# A minibinder for a CopG-family ribbon-helix-helix protein

The target is a CopG-family ribbon-helix-helix protein from an unclassified Okeania: MNKSGQKPHPLQNRKAQISIALTEETLKMLDTFRERKMTPPVTRSEAVDKILRNFIPIYNEMVEGSTIQIIKPDGSTQEISLD

The starting binder: SKKLTKEEQEFIAAILALGLALAGGDVTITISGNTITITLKENEEVDEEEIELKKSFFQLALNIAKEIQKDYPNDKFVQFVIKFAEFLIEFYSN

Folding the sequences together gives this model.
């Protein structure tokens, strides 16, 4: 096999694996999203990983005193108040 | 291997539904100091059918997060998901 010039990806992620059960409705939404909004289309696992990475910073930064604000397209802001 | 509890699975499902609705470039999340900023972009040439699809995703996230809230009534991230989904439904209804 003459693929000696090709390197493995140097930062191939190794992750702890978990098993989750999703409702049929959630799976349908996941499949619709990964087929329509990702280019090229990705596996269900890759889509889940991308989504979680988008929200992990929010979860990690929700500490006492954090402020959450929304900037609307017109530039105005709205604050989300948490208890 | 580590298995999620039922509550953790439902929590991830709510995050997935909300994330699916938002990952198309409608939202940018920026963190600076103690401020988490969520920036909404204008929809580009989105017809009514796509808007209704997004709203259905937000409604699903809301429903799931409300179910999770029954078991985690003081969880701040669950409160955020509920309030943000409610905001998005209203925003795309006007």
């Amino acid at each position: 096999m003459n693929k000696s010039g090709q390197k493995p990806h140097p930062l191939q992620n190794r992750k702890a694996q978990i098993s989750i059960a999703l409702t049929e409705e959630t799976l349908k939404m996941l499949d619709t999203f990964r087929e329509r909004k990702m280019t090229p289309p990705v596996t269900r696992s890759e889509a889940v990983d991308k989504i979680l990475r988008n929200f992990i910073p929010i979860y990690n930064e929700m500490v006492e005193g954090s402020t959450i604000q929304i900037i609307k397209p017109d530039g105005s802001t709205q604050e989300i108040s948490l208890d | 291997s580590k298995k999620l509890t039922k509550e953790e699975q439902e929590f991830i499902a709510a995050i997935l539904a909300l994330g699916l609705a938002l990952a198309g470039g409608d939202v940018t999340i920026t963190i600076s100091g103690n401020t988490i900023t969520i920036t909404l972009k204008e929809n580009e040439e989105v017809d009514e059918e796509e808007i209704e699809l997004k709203k259905s995703f937000f409604q699903l996230a809301l429903n799931i997060a409300k179910e999770i809230q029954k078991d985690y009534p003081n969880d701040k991230f669950v409160q955020f998901v509920i309030k943000f989904a409610e905001f998005l439904i209203e925003f795309y209804s006007n």

All structures and binding outcomes here are computed predictions, not measurements.

## The target's F55 helix and adjoining strand

The first mutant, I29Y with E50D and F77W, ranks level with the starting binder, which remains the parent sequence. Y29 adds a hydrogen bond to the backbone of target N54, D50 forms salt bridges with target R36 and K37, and W77 covers the same patch as phenylalanine. Contacts lost at binder L4, T35 and T37 may offset these gains.

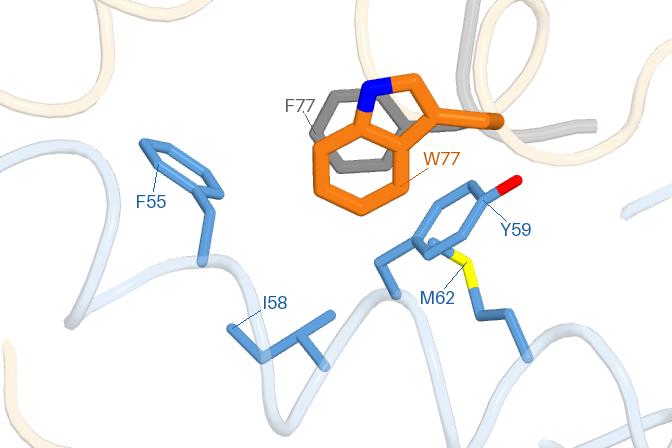
F77W beside target F55, I58, Y59 and M62, with the old side chain gray, the new one orange and target residues blue. Only one of the repeated predictions is pictured each time, with dashes for its possible hydrogen bonds; only those that persist from model to model count as bonds in the text.

Combining L4F, I36N and T39I is predicted to bind worse, and the mutant cannot be placed reliably. In the parent, L4 touches target I18 and T39 touches target I71. Binder I36 pairs its backbone with target T67 and Q69 while resting against I58, E61 and I68. Polar asparagine plausibly suits this largely nonpolar site poorly, though its effect is not isolated.

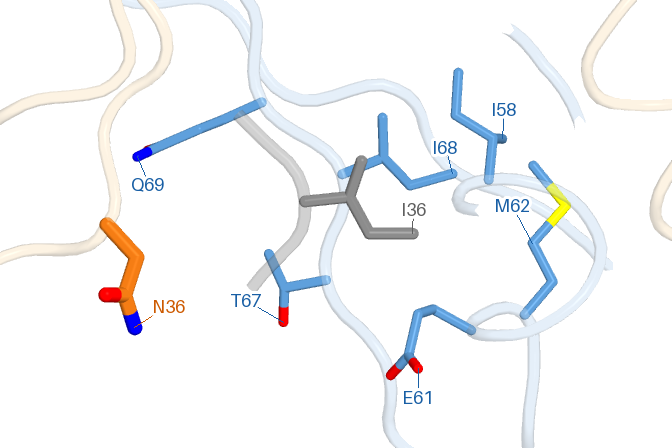
I36N overlaid on the parent's pose, near target I58, E61, T67, I68 and Q69.

## The ends of the target chain and the M62 patch

Q9N with K83R ranks better and becomes the parent sequence. Q9 only grazes target S19, whereas the shorter N9 meets target I20 and A21 and hydrogen-bonds to the A21 backbone. R83 keeps target I80 but loses lysine's bond to the S81 backbone, so N9 seems the likelier contributor.

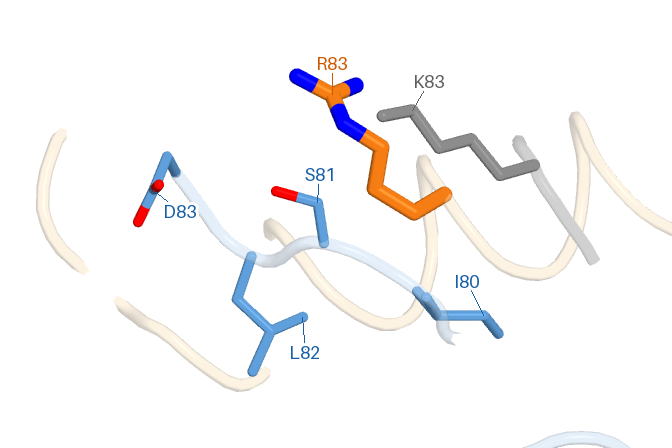
K83R beside target I80, S81, L82 and D83.

The E42V and F77M mutant is expected to be a weaker binder. V42 makes fuller contact with target P73, and M77 exchanges target L11 for F55 and M62 while keeping I58 and Y59. These contacts do not explain the decline.

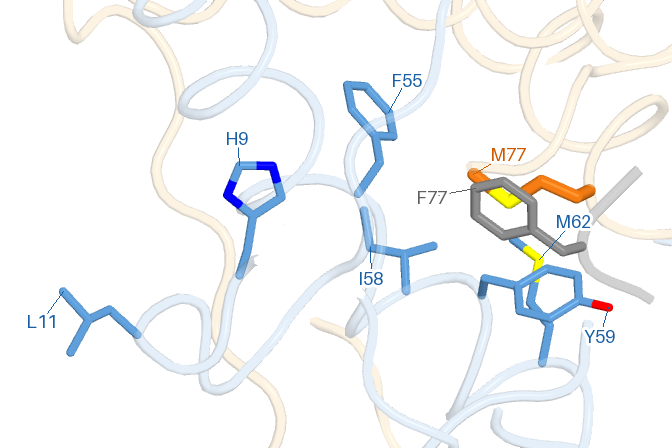
F77M among target L11, F55, I58, Y59 and M62.

A13E, Q79K and F80Q together are predicted to bind better, and all are carried forward. Alanine scarcely reaches target L22, but E13 lies against it and hydrogen-bonds to target T23 and T26. Threonine hydroxyls and backbone amides are good partners for a carboxylate, which may explain the gain. Meanwhile K79 withdraws from target L82, and Q80 trades target I58 for L82.

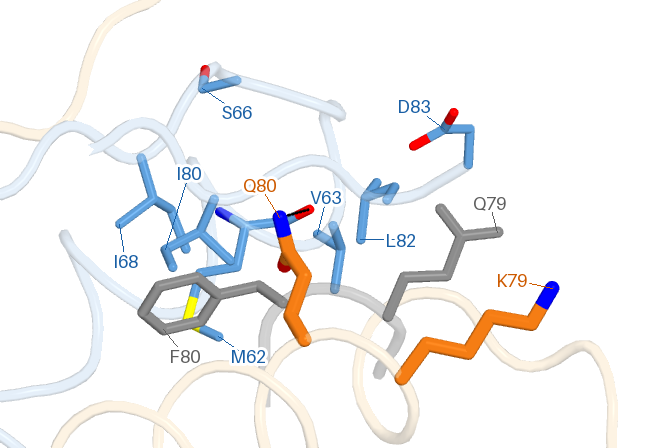
F80Q and Q79K near target M62, I68, I80 and L82.

With Q80K and R83K, the ranking is essentially unchanged, and the parent stays. K80 gives up target I68 but bonds to the M62 backbone, while K83 leaves target I80 and S81 for L82. This region appears to accept several arrangements of long polar side chains.

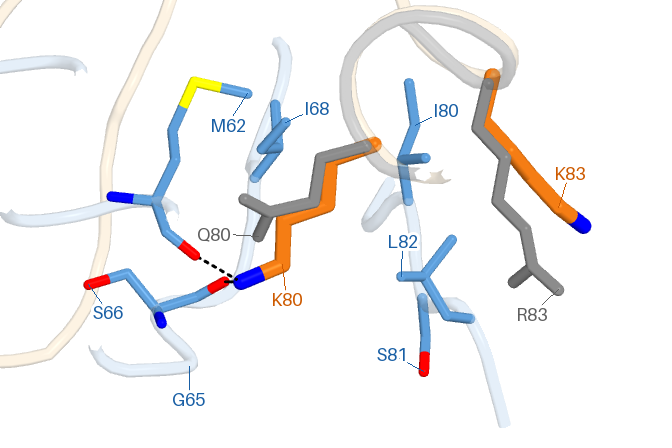
Q80K and R83K near target M62, I68, I80, S81 and L82.

## Around target P73

The mutant carrying L40Y and L53W ranks far worse, with no dependable model of the complex. Parent L40 fits against target I70 and P73 and pairs its backbone with I71, while L53 lies on target T32 and R36. Large rings may crowd either site, and at position 40 could disturb the strand pairing.

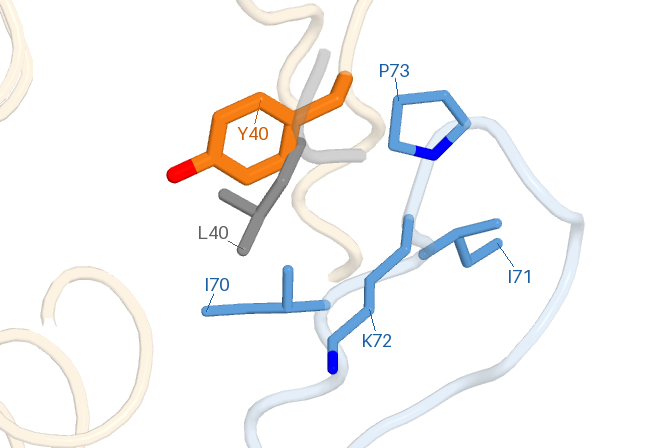
L40Y beside target I70, I71, K72 and P73.

V81S plus F91Y is expected to be a stronger binder and takes over as parent sequence. Local contacts offer little explanation: binder position 81 still only brushes target M62, and either ring at 91 rests on target P73. Elsewhere, binder T35 and T37 gain target Q69, and binder L16 replaces I15 against target L52.

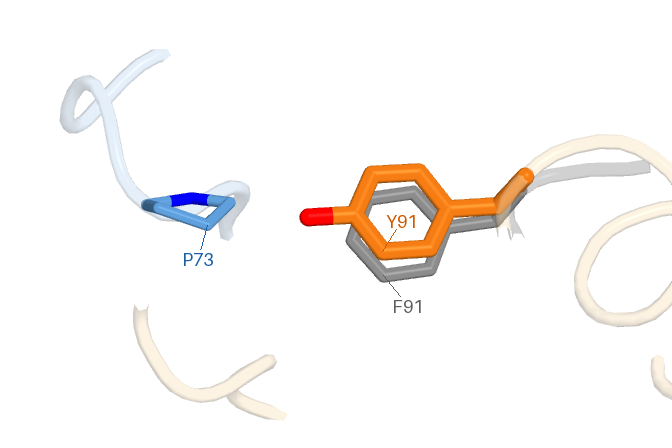
F91Y beside target P73.

## The binder's first helix

E13T with L16M is predicted to bind far worse, and its binding mode is uncertain. Threonine is probably too short to reproduce glutamate's hydrogen bonds with target T23 and T26. Methionine may also fit less snugly than L16 among target L22, V48, I51 and L52. Either substitution could be responsible.

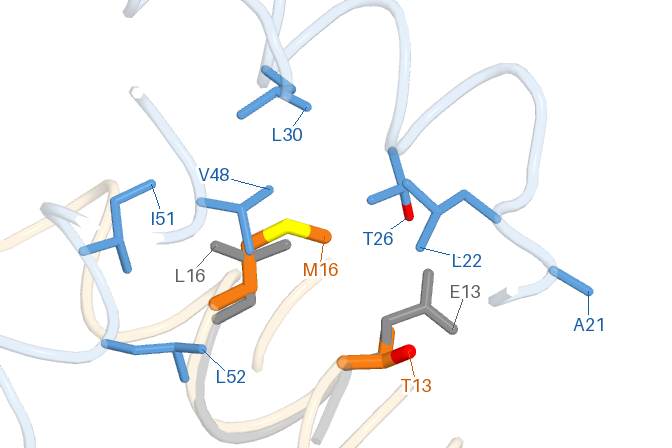
L16M and E13T near target L22, T26, V48, I51 and L52.

Pairing L4M with L20I gives a mutant that ranks worse. M4 keeps target I18 but loses target I20. The binder's new I20 retains target L30, F33 and I51 but loses M29, and binder S1 leaves target Q17. Both substitutions preserve hydrophobicity, suggesting that shape matters too.

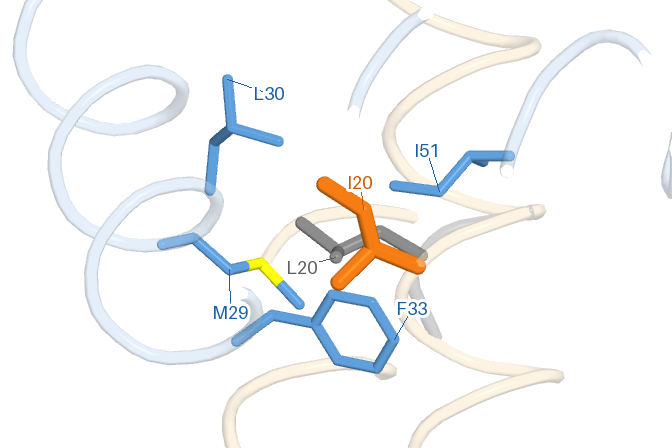
L20I among target M29, L30, F33 and I51.

A far weaker binder is expected from N9Q with G19L, and no trustworthy placement emerges. The longer glutamine could misalign the hydrogen bond from N9 to the backbone of target A21. Binder G19 lies just within reach of target I51 and F55, where there may be no room for leucine.

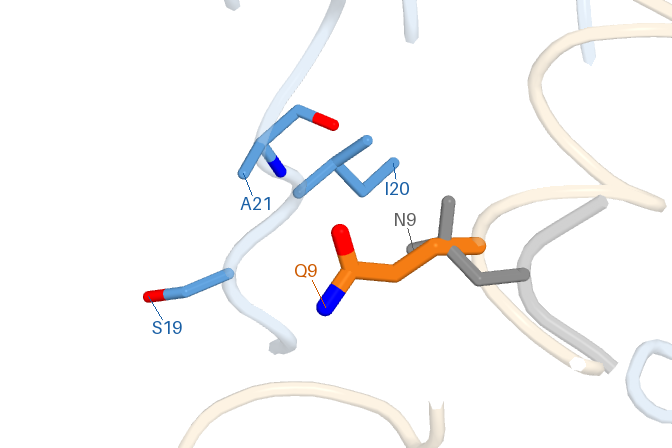
N9Q beside target S19, I20 and A21.

The triple mutant E13D, I15R and L20A ranks far worse and yields no convincing complex. Aspartate shortens the side chain that bonds to target T23 and T26, arginine puts a charge where I15 meets target F55 and Y59, and alanine removes most of the bulk facing target M29, L30, F33 and I51. Any of these could contribute.

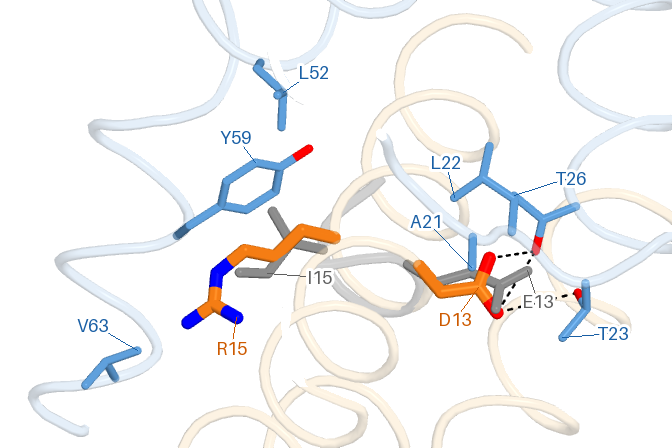
E13D and I15R near target L22, T23, T26, L52 and Y59.

## Aromatic contacts along the binder's helices

L18I with F87K is predicted to bind about as well as the parent and is not retained. I18 keeps target F55 but loses M62, and K87 keeps target Q78 and I80 but loses I70. New contacts from binder F11, L22 and I38 may compensate.

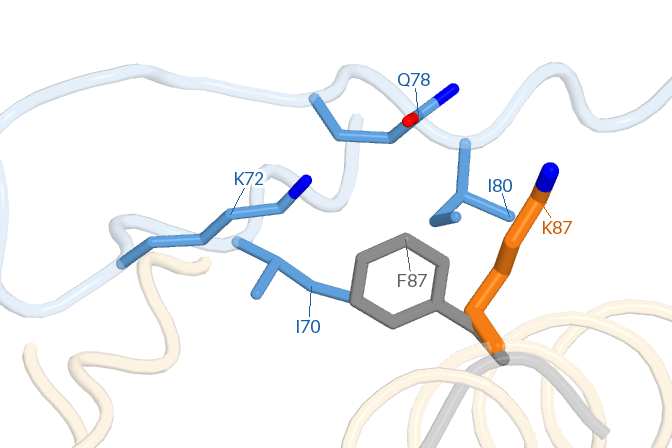
F87K beside target I70, K72, Q78 and I80.

Together, N9Y and F57Y rank worse. Y57 preserves packing with target M29 and F33 and adds a bond to the F33 backbone. Y9 bonds to the backbone of target S19 instead of A21, and binder S1 and K2 release target Q17. These losses may outweigh the new hydrogen bonds.

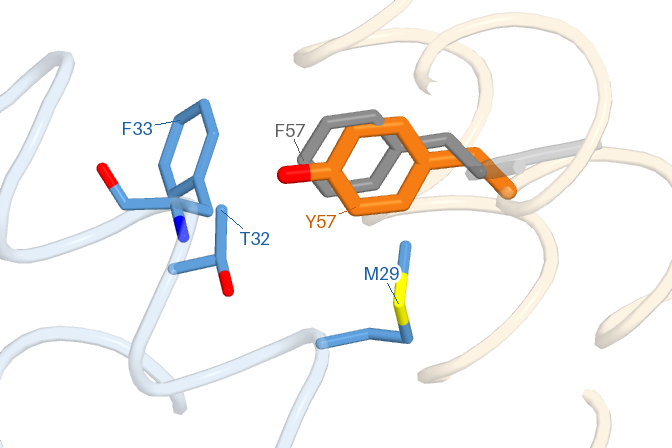
F57Y beside target M29, T32 and F33.

L4F, I15A and Q80W leave predicted binding about the same, so the parent stands. F4 adds target S19, and W80 spreads onto target I80 and S81 and bonds to the M62 backbone. A15 keeps target F55 but no longer reaches Y59, so gains and losses may cancel.

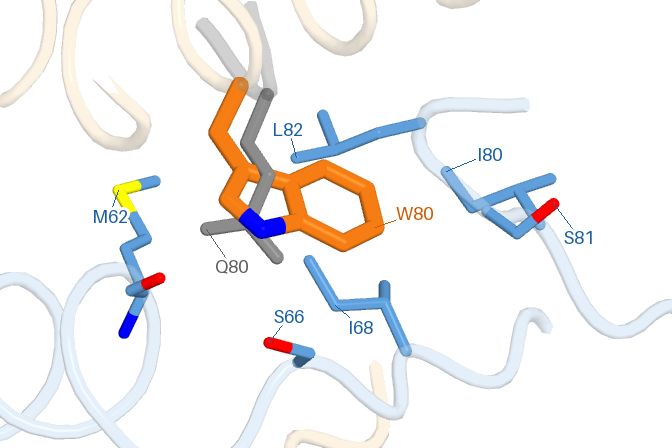
Q80W among target M62, I68, I80, S81 and L82.

The F11Y and T39K mutant is predicted to bind better and becomes the parent sequence. F11 has no consistent partner, whereas Y11 rests against target Y59 and hydrogen-bonds to it, plausibly through the added hydroxyl. K39 touches target I71 just as threonine does. The contacts point toward Y11, although binder K76 and F77 also gain target V63.

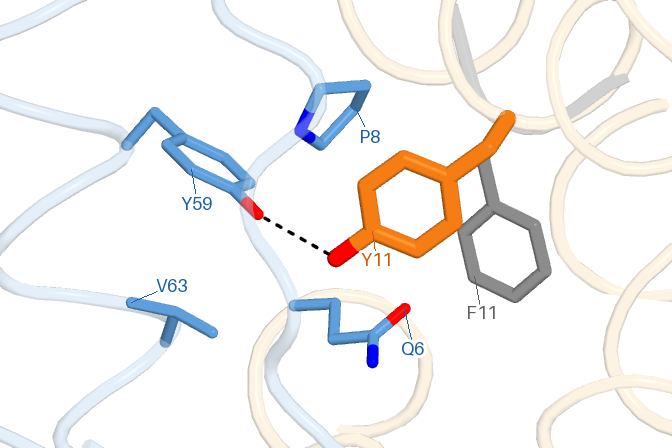
F11Y near target Q6, P8, Y59 and V63.

## The hydrophobic surfaces and their rims

L16V, L60R and R83F are expected to make a weaker binder. R60 gains a salt bridge with target E25 and hydrogen bonds to T23 and T26, and F83 keeps target I80. However, V16 loses target L22, V48 and I51, retaining only L52. The polar gains probably cannot repay that loss of nonpolar packing.

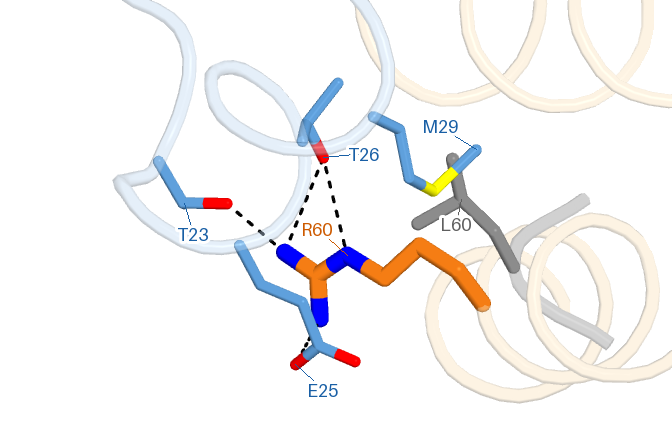
L60R beside target T23, E25, T26 and M29.

With I12L, S32G and F84M, the mutant ranks better and is adopted as parent. L12 loosens its contact with target I20, binder position 32 has no regular partner before or after, and M84 shifts from target I70 to I68. The benefit may be indirect, since binder L88 now covers target I70 and binder E49 forms a salt bridge with target R36.

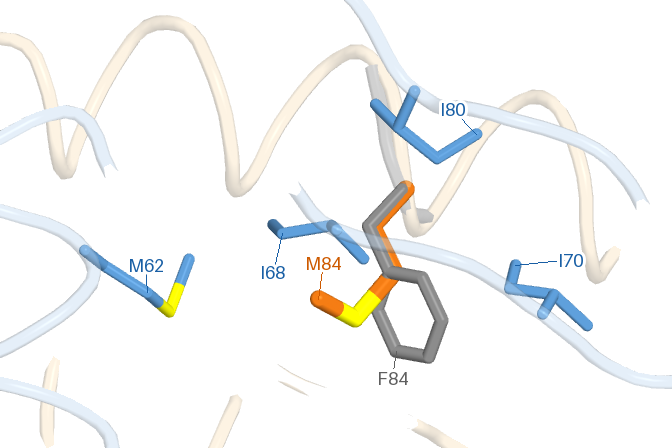
F84M among target M62, I68, I70 and I80.

G24M with R83K ranks on a par with the parent and is set aside. M24 lies against target F33 and K37, which glycine hardly reaches. K83 loses arginine's hydrogen bonds to the backbone of target S81 and L82, perhaps cancelling that gain.

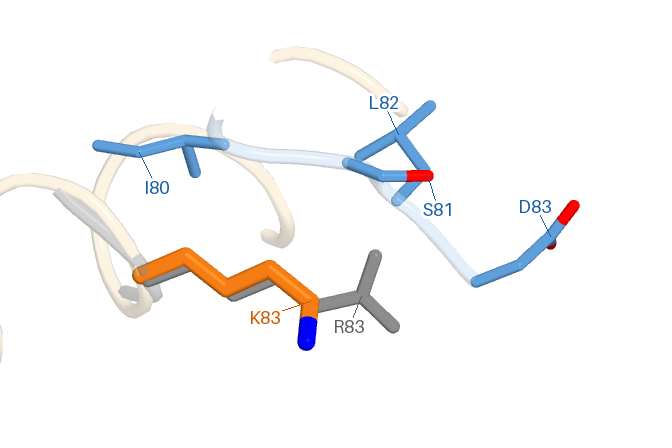
R83K beside target I80, S81, L82 and D83.

## The interface as a whole

The best design ranks far better than the start, has a confidently predicted interface, and carries Q9N, F11Y, I12L, A13E, S32G, T39K, Q79K, F80Q, V81S, K83R, F84M and F91Y.

Its sequence: SKKLTKEENEYLEAILALGLALAGGDVTITIGGNTITIKLKENEEVDEEEIELKKSFFQLALNIAKEIQKDYPNDKFVKQSIRMAEFLIEYYSN

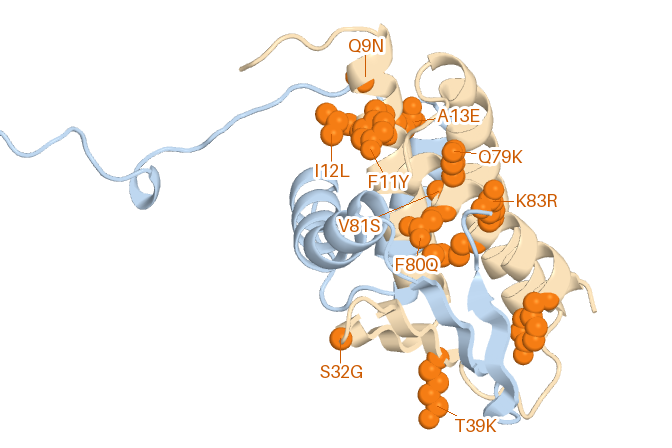
The final complex, with the target pale blue, the binder pale orange and the substituted side chains as orange spheres.

The predictions favor a first helix with leucine at 16, facing target L22, V48, I51 and L52, and at 20, facing target M29, L30, F33 and I51. Around this core they favor hydrogen-bonding side chains of suitable reach: asparagine at 9 for the backbone of target A21, glutamate at 13 for target T23 and T26, and tyrosine at 11 for target Y59. They also favor a binder strand paired with target T67, Q69 and I71, with aliphatic side chains at 36 and 40.

Binder F57 and F77 extend the nonpolar surface, and acidic residues at 49 and 50 complement target R36 and K37. Binder position 80 appears tolerant, and 83 accepts arginine or lysine.

Because substitutions come in groups, each preference is an inference. With that caution, the predictions argue against shrinking or reshaping binder L16 and L20, lengthening N9, shortening E13, making position 36 polar, or adding bulk at 19, 40 and 53. Extra hydrogen bonds at the rim seem to help little when established contacts are lost.